Q: The target is the GST N-terminal domain of the yeast transcriptional regulator URE2: EGYTLFSHRSAPNGFKVAIVLSELGFHYNTIFLDFNLGEHRAPEFVSVNPNARVPALIDHGMDNLSIWESGAILLHLVNKYYKET

The starting nanobody, numbered sequentially, is: DVQLVESGGGLVQAGGSLRLSCAASGFTSSDYSLYWGRQAPGKGREWVSGISSGGDRTAYASSVKGRFTISRDNAKNTLYLQMNNLKPEDTALYYCARFAFSIIPGYVPELYHWGQGTQVTVSS

Predicted starting complex, target first:
Amino acid sequence: EGYTLFSHRSAPNGFKVAIVLSELGFHYNTIFLDFNLGEHRAPEFVSVNPNARVPALIDHGMDNLSIWESGAILLHLVNKYYKET
Amino acid sequence: DVQLVESGGGLVQAGGSLRLSCAASGFTSSDYSLYWGRQAPGKGREWVSGISSGGDRTAYASSVKGRFTISRDNAKNTLYLQMNNLKPEDTALYYCARFAFSIIPGYVPELYHWGQGTQVTVSS
């Protein structure tokens, strides 16, 4: 059922994940967190990533599995793509 | 139950002032950034202002910067918007919001929990 990507507007690692999601044809939304106003520290986001950092990803097709760190996210997406195609 | 209840709207002449309040309940408001938005008749929702959980950082839309001041009182779980030098284009339903994330089956995740709003009407 797609993905939710949490990103910061200027974060280069968030751009990398968005590019990969698009290139592999995955359906996703992006939520841009306002770090100046502290949205990354809200309890709802800390429950997604306890380190309160972006990028972070929710895989809705895997019971809303949360994944953080750009390398781990990219590996997950590549593995998911090759198993599904 | 998360609730945000706006008050303080009304009819005012151009150049006048109003102070809006937003009473928060059902959550620890001091853990969250809080926001004001508005929706003019026949237009989409417009972000107006935001304030960090501790109140030490603020942001404003360019259309209101220098005229509006956002503030909060965490002991009272209340968010405020002081609106000065009001213009007819400020006429809108004003509502407060907090950051939220929930996943509803078959629905895009909600990013903000919004109140019902308070009407501000600025006559020329």

A: All structures and changes in binding here are predictions, not measurements.

Q: Is A100G+F101L+I104T+E110R worth synthesizing for tighter binding?

A: Probably not; predicted binding is about the same, so the start remains the reference. In the binder's CDR3, Leu101 trades target Val48 for Phe45, and Arg110 gains a salt bridge to target Glu39. The pose shifts and backbone hydrogen bonds form, but binder Tyr35 and Tyr112 lose contacts with that glutamate, so gains and losses may cancel.

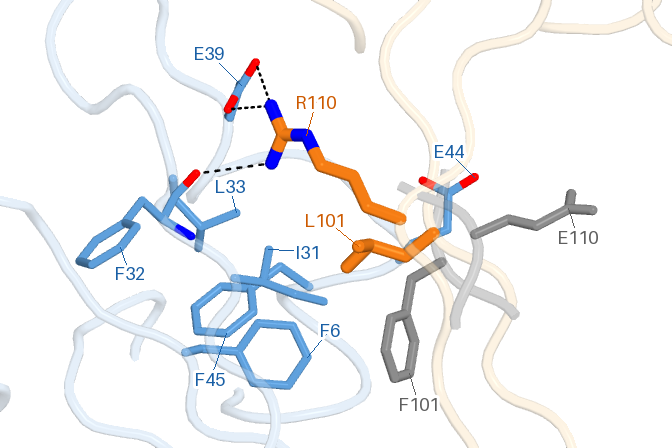
F101L and E110R (old side chains gray, new orange) are shown with target residues (blue) including Phe6, Ile31, Glu39 and Phe45. Dashes in these pictures mark polar contacts in a single prediction; a bond that most other predictions lack is treated as absent in the text.

Q: Does S33P+F101L+I104T+Y107S improve or worsen binding?

A: It slightly improves predicted binding and becomes the reference. In CDR1, Pro33 rests against target Glu39, where serine met Leu37. Binder Leu101 again reaches target Phe45 instead of Val48, in a largely hydrophobic patch, while binder Thr104 and Ser107 make little contact. No single edit can take the credit.

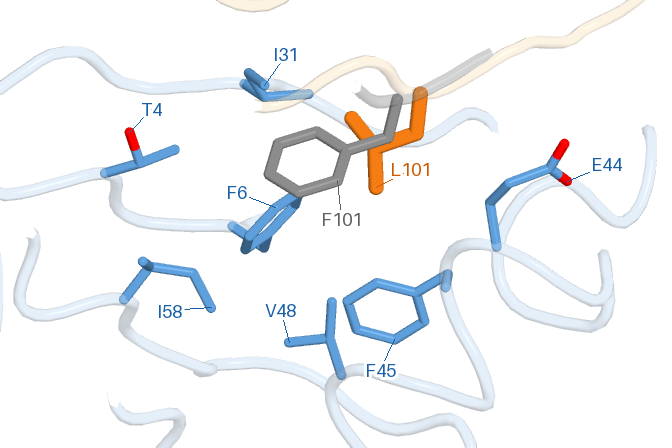
F101L is shown among target Phe6, Ile31, Glu44, Phe45 and Val48.

Q: How does P109T+E110R affect recognition of the target?

A: Predicted recognition improves, and both edits carry forward. Binder Glu110 has no lasting contact, whereas Arg110 lies against target Ile31 and forms a salt bridge with Glu39. Binder Thr109 only grazes the isoleucine that proline covered. A positive charge near an acidic target residue plausibly helps, though the arginine is never tested alone.

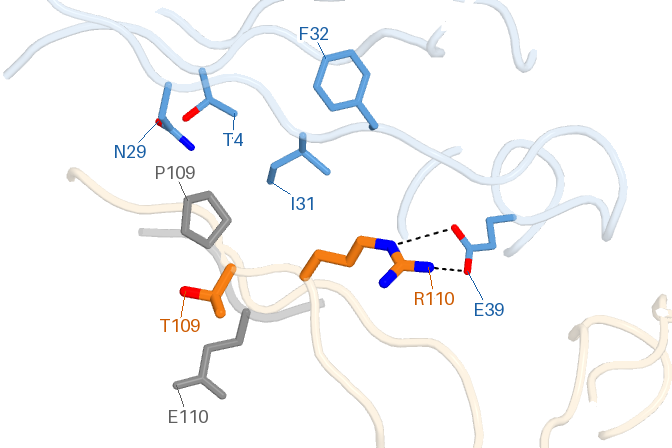
E110R and P109T are shown beside target Ile31, Phe32 and Glu39.

Q: Does R57N+L101F+T104V+R110P make this a better binder?

A: No, a worse one by prediction, so the reference stands. Pro110 still meets target Ile31 but cannot form the salt bridge to Glu39. Binder Phe101 exchanges target Ile31 for Val48, and binder Val108 comes off target Phe6. Both the lost charge pair and the altered packing could contribute.

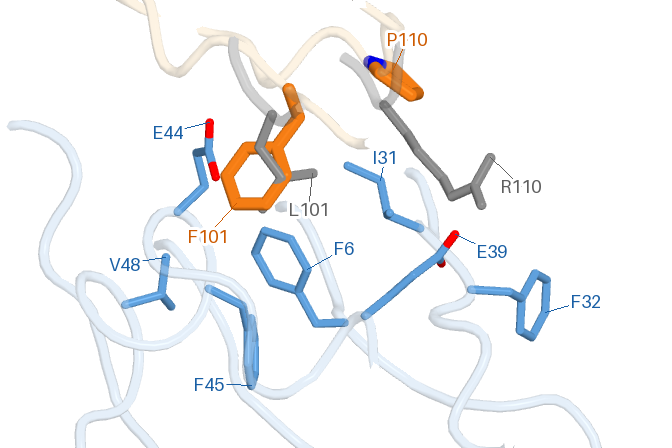
L101F and R110P are shown with target Phe6, Ile31, Glu39 and Val48.

Q: Would you expect D31Y+F99Y+L101F+T104V to help the binder engage the target?

A: No, it is expected to hinder engagement and is dropped. Tyr99 loses phenylalanine's contact with target Ala42, perhaps because a hydroxyl fits poorly there. Binder Phe101 adds target Leu33, but binder Val108 again leaves target Phe6, and binder Arg110 leaves target Ile31. The other edited positions keep their contacts.

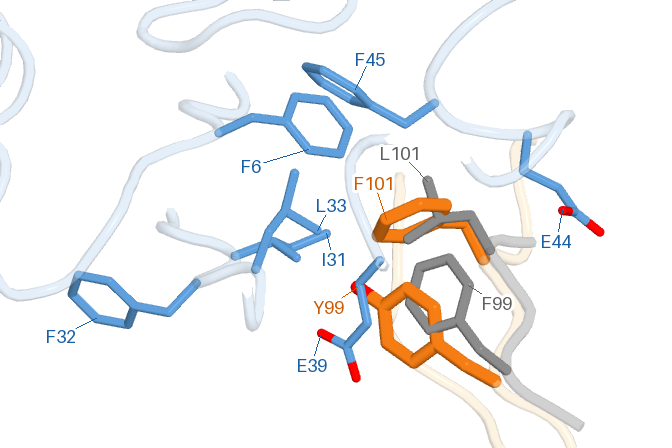
L101F and F99Y are shown near target Phe6, Leu33, Glu39 and Phe45.

Q: Is G54D+F99L+A100G+S107G worth making if I want higher affinity?

A: No, it is predicted to bind worse, so the reference stays. Binder Phe99 spans target Leu33, Glu39 and Ala42, while leucine reaches only the glutamate. Binder Leu101 also loses target Phe6 and Phe45, possibly because the glycines loosen CDR3. Asp54, in CDR2, makes no stable contact.

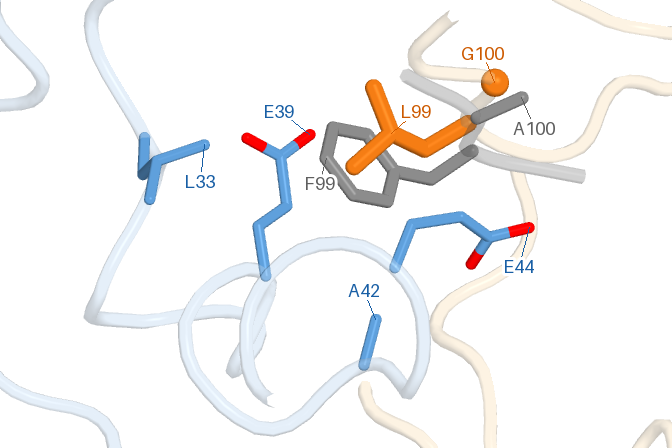
F99L and A100G are shown with target Leu33, Glu39, Ala42 and Glu44.

Q: Can you tell me whether G106H improves or worsens binding?

A: It improves computed binding, giving a new reference. Glycine at this CDR3 position brushes target His60 and Asn64, and histidine just as lightly brushes target Glu1 and His60. Binder Leu101 even loses target Ile31. The gain belongs to this one edit, but the contacts do not explain it.

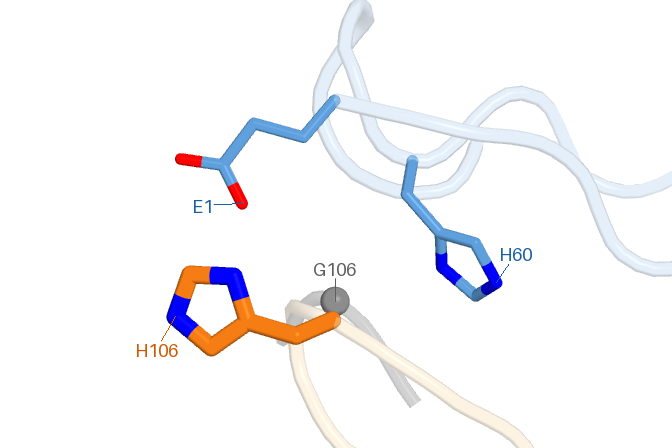
G106H is shown beside target Glu1 and His60.

Q: What does R57Y do to recognition?

A: Modelled recognition looks essentially the same, so the binder keeps Arg57. This CDR2 arginine lies against target Asn36 and hydrogen-bonds to its backbone. Tyrosine gives up the bond but adds contact with hydrophobic target Leu37, apparently an even trade.

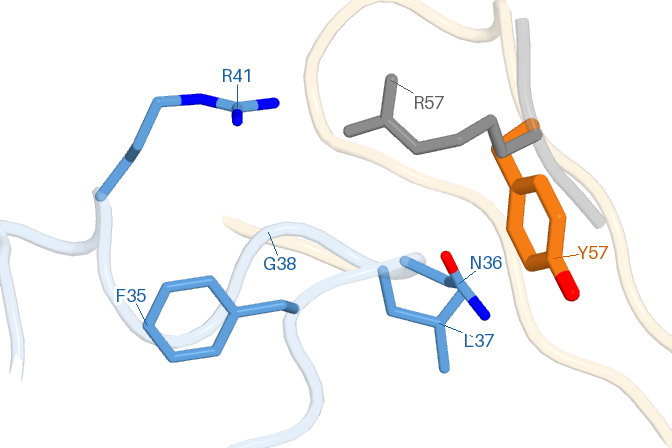
R57Y is shown at the target loop containing Asn36 and Leu37.

Q: Does H106G+S107G give a better binder?

A: No, a slightly worse one in the prediction, and it is set aside. Both positions skim the same target residues before and after, while binder Leu101 loses target Phe6. Adjacent glycines may make the loop too flexible, and the result fits the earlier preference for binder His106.

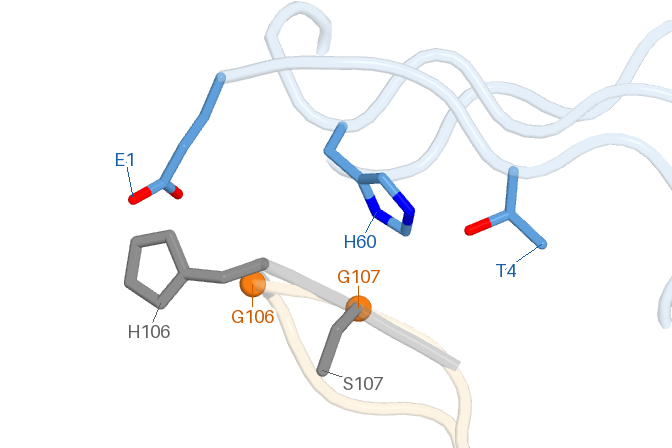
H106G and S107G are shown near target Glu1, Thr4 and His60.

Q: Should R57Y+P105F help engagement?

A: No, it is predicted to hinder it, and neither edit stays. Binder Tyr57 makes the same trade that is neutral alone, which points to Phe105 or the combination. Like proline, that phenylalanine hardly reaches target His60 and Asn64, so proline may matter for CDR3's shape. Binder Tyr35 also loses target Leu37.

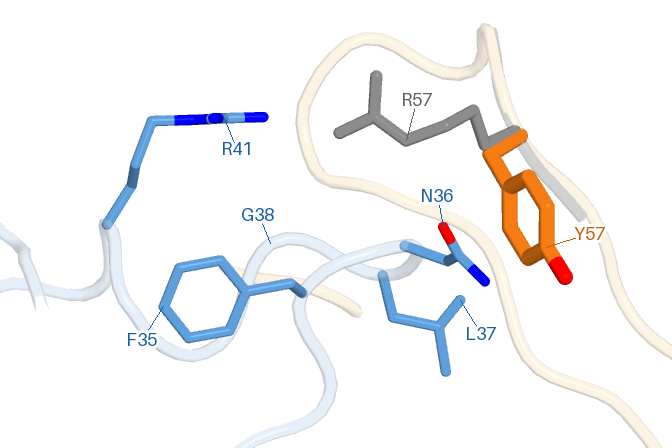
R57Y is shown with target Phe35, Asn36 and Leu37.

Q: Would D31K+P33S+R57N+S107Y be worth synthesizing?

A: Probably not; computed binding looks unchanged, and the reference holds. Binder Lys31 still meets target Pro43, and binder Asn57 preserves arginine's contacts with target Asn36. Binder Ser33 replaces proline's packing with a hydrogen bond to the backbone of target Leu37, while binder Tyr107 stays peripheral. These positions seem tolerant, although opposing effects could be hidden.

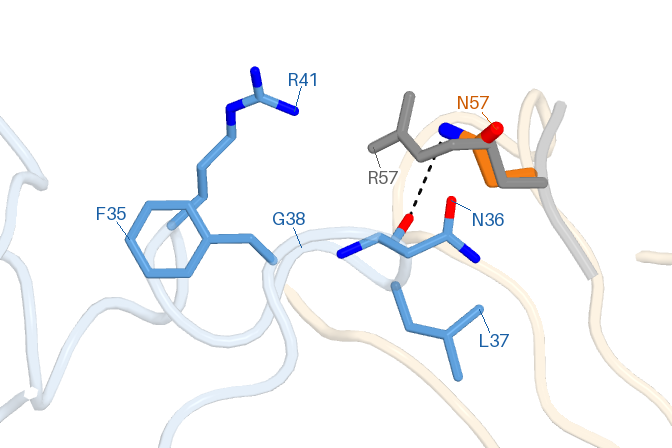
R57N is shown beside target Asn36, Leu37 and Gly38.

Q: Is binding better or worse with Y35K+L101Y?

A: It is predicted to be far worse, so both edits are discarded. In CDR1, Lys35 turns tyrosine's hydrogen bond with target Glu39 into a salt bridge, and binder Tyr101 adds target Ile31. Yet binder Arg57, Phe99 and Val108 lose packing against target Asn36, Leu33 and Phe6, respectively. The ring at 101 may crowd its neighbours, and lysine may be a poor substitute for an aromatic side chain.

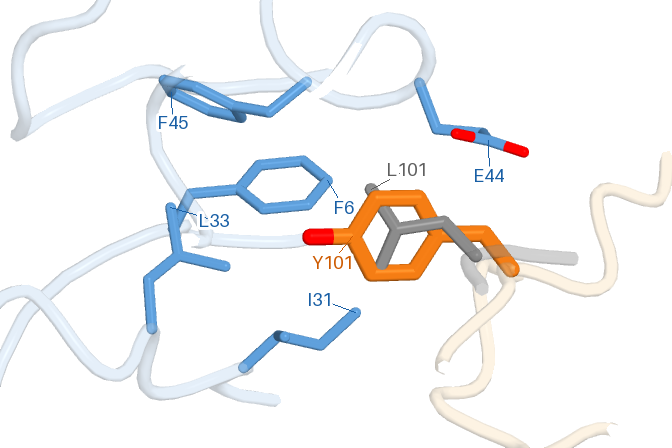
L101Y is shown among target Phe6, Ile31, Leu33 and Phe45.

Q: Could you help me understand the effect of L101F+H106G on recognition?

A: Predicted recognition suffers greatly, leaving the reference in place. Phe101 adds target Ile31 and Leu33, but binder Phe99 loses that leucine and binder Val108 loses target Phe6. Binder Arg57 also loses its hydrogen bond. Removing the histidine probably costs something, but H106G+S107G fares only slightly worse, suggesting that the ring at 101 accounts for much of the drop.

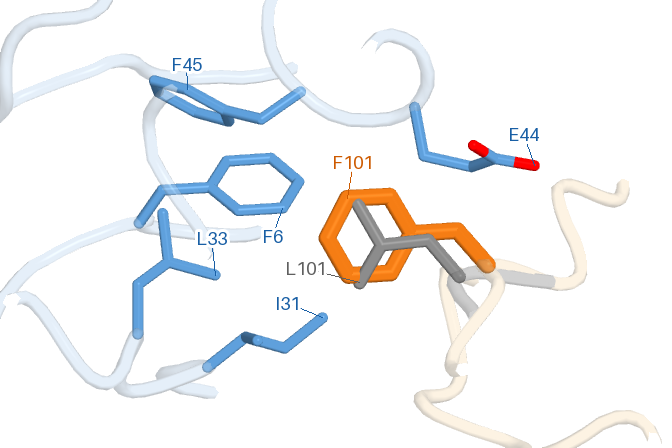
L101F is shown with target Phe6, Ile31, Leu33 and Phe45.

Q: Does Y32H+V108Q make the nanobody a better binder?

A: No, a far worse one as modelled, so it is not kept. In CDR1, His32 retains the hydrogen bond to target Glu44, but packs only against Pro43 where tyrosine covers Ala42 through Glu44 of that helix. Binder Gln108 keeps valine's contacts with target Thr4 and Phe6 and adds backbone hydrogen bonds, while binder Leu101 loses target Phe45 and binder Thr104 loses its bond to target Asn64. Reduced helix coverage or a polar side chain at a hydrophobic patch could be responsible.

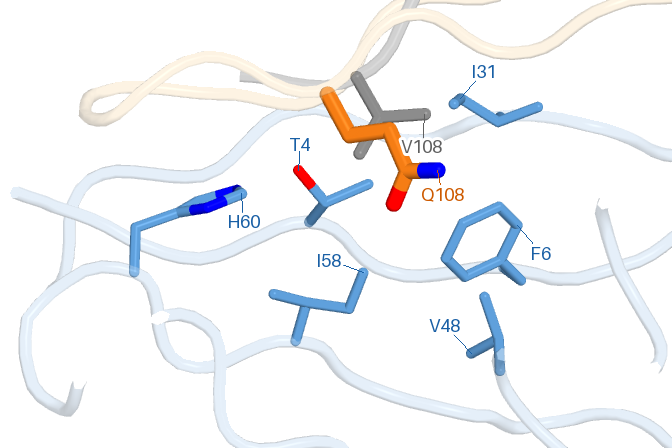
V108Q is shown near target Thr4, Phe6 and His60.

Q: Would you expect A100R+P105T to aid engagement?

A: No, it is expected to hinder it slightly, and the reference is unchanged. Despite its charge, Arg100 only grazes target Glu44, as alanine does, and binder Thr105 stays at the margin. Binder Phe99 and Leu101 gain contacts with that glutamate, but binder Tyr32 and Arg57 lose their hydrogen bonds, which may tip the balance.

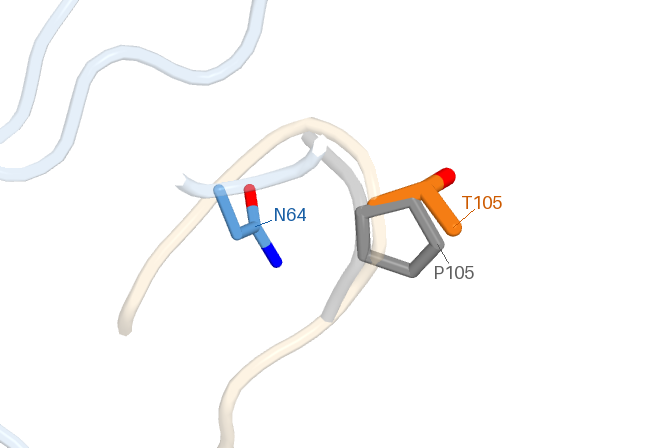
P105T is shown beside target Asn64.

Q: Which design is best overall?

A: It is S33P+F101L+I104T+G106H+Y107S+P109T+E110R, predicted to bind far better than the start, with moderate confidence in its interface: DVQLVESGGGLVQAGGSLRLSCAASGFTSSDYPLYWGRQAPGKGREWVSGISSGGDRTAYASSVKGRFTISRDNAKNTLYLQMNNLKPEDTALYYCARFALSITPHSVTRLYHWGQGTQVTVSS

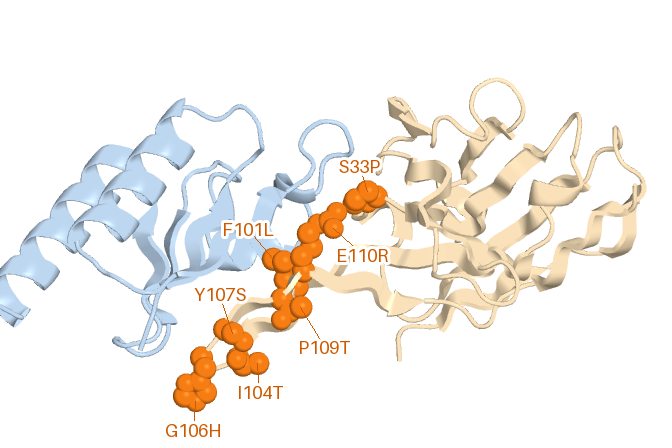
The final complex is shown with the target pale blue, the binder pale orange and side chains that differ from the start as orange spheres.

Q: What does this target want from a binder?

A: The predictions favor hydrophobic packing combined with partners for the target's glutamates. Binder Arg98 and Tyr32 pair with target Glu44, and binder Arg110 and Tyr35 with target Glu39. Aromatic binder Tyr32 and Phe99 cover the helical surface around target Ala42, while aliphatic binder Leu101 and Val108 share target Phe6. In the binder's CDR3, His106 and probably Pro105 are favored despite scant contact, whereas binder positions 31, 33, 57 and 107 appear more forgiving.

The predictions disfavor designs with an aromatic ring at binder position 101, replacements for the aromatics at 32, 35 or 99, or extra glycines in CDR3, though this evidence comes mostly from combined edits. A new contact seems to be worth little when it costs neighbouring residues their packing.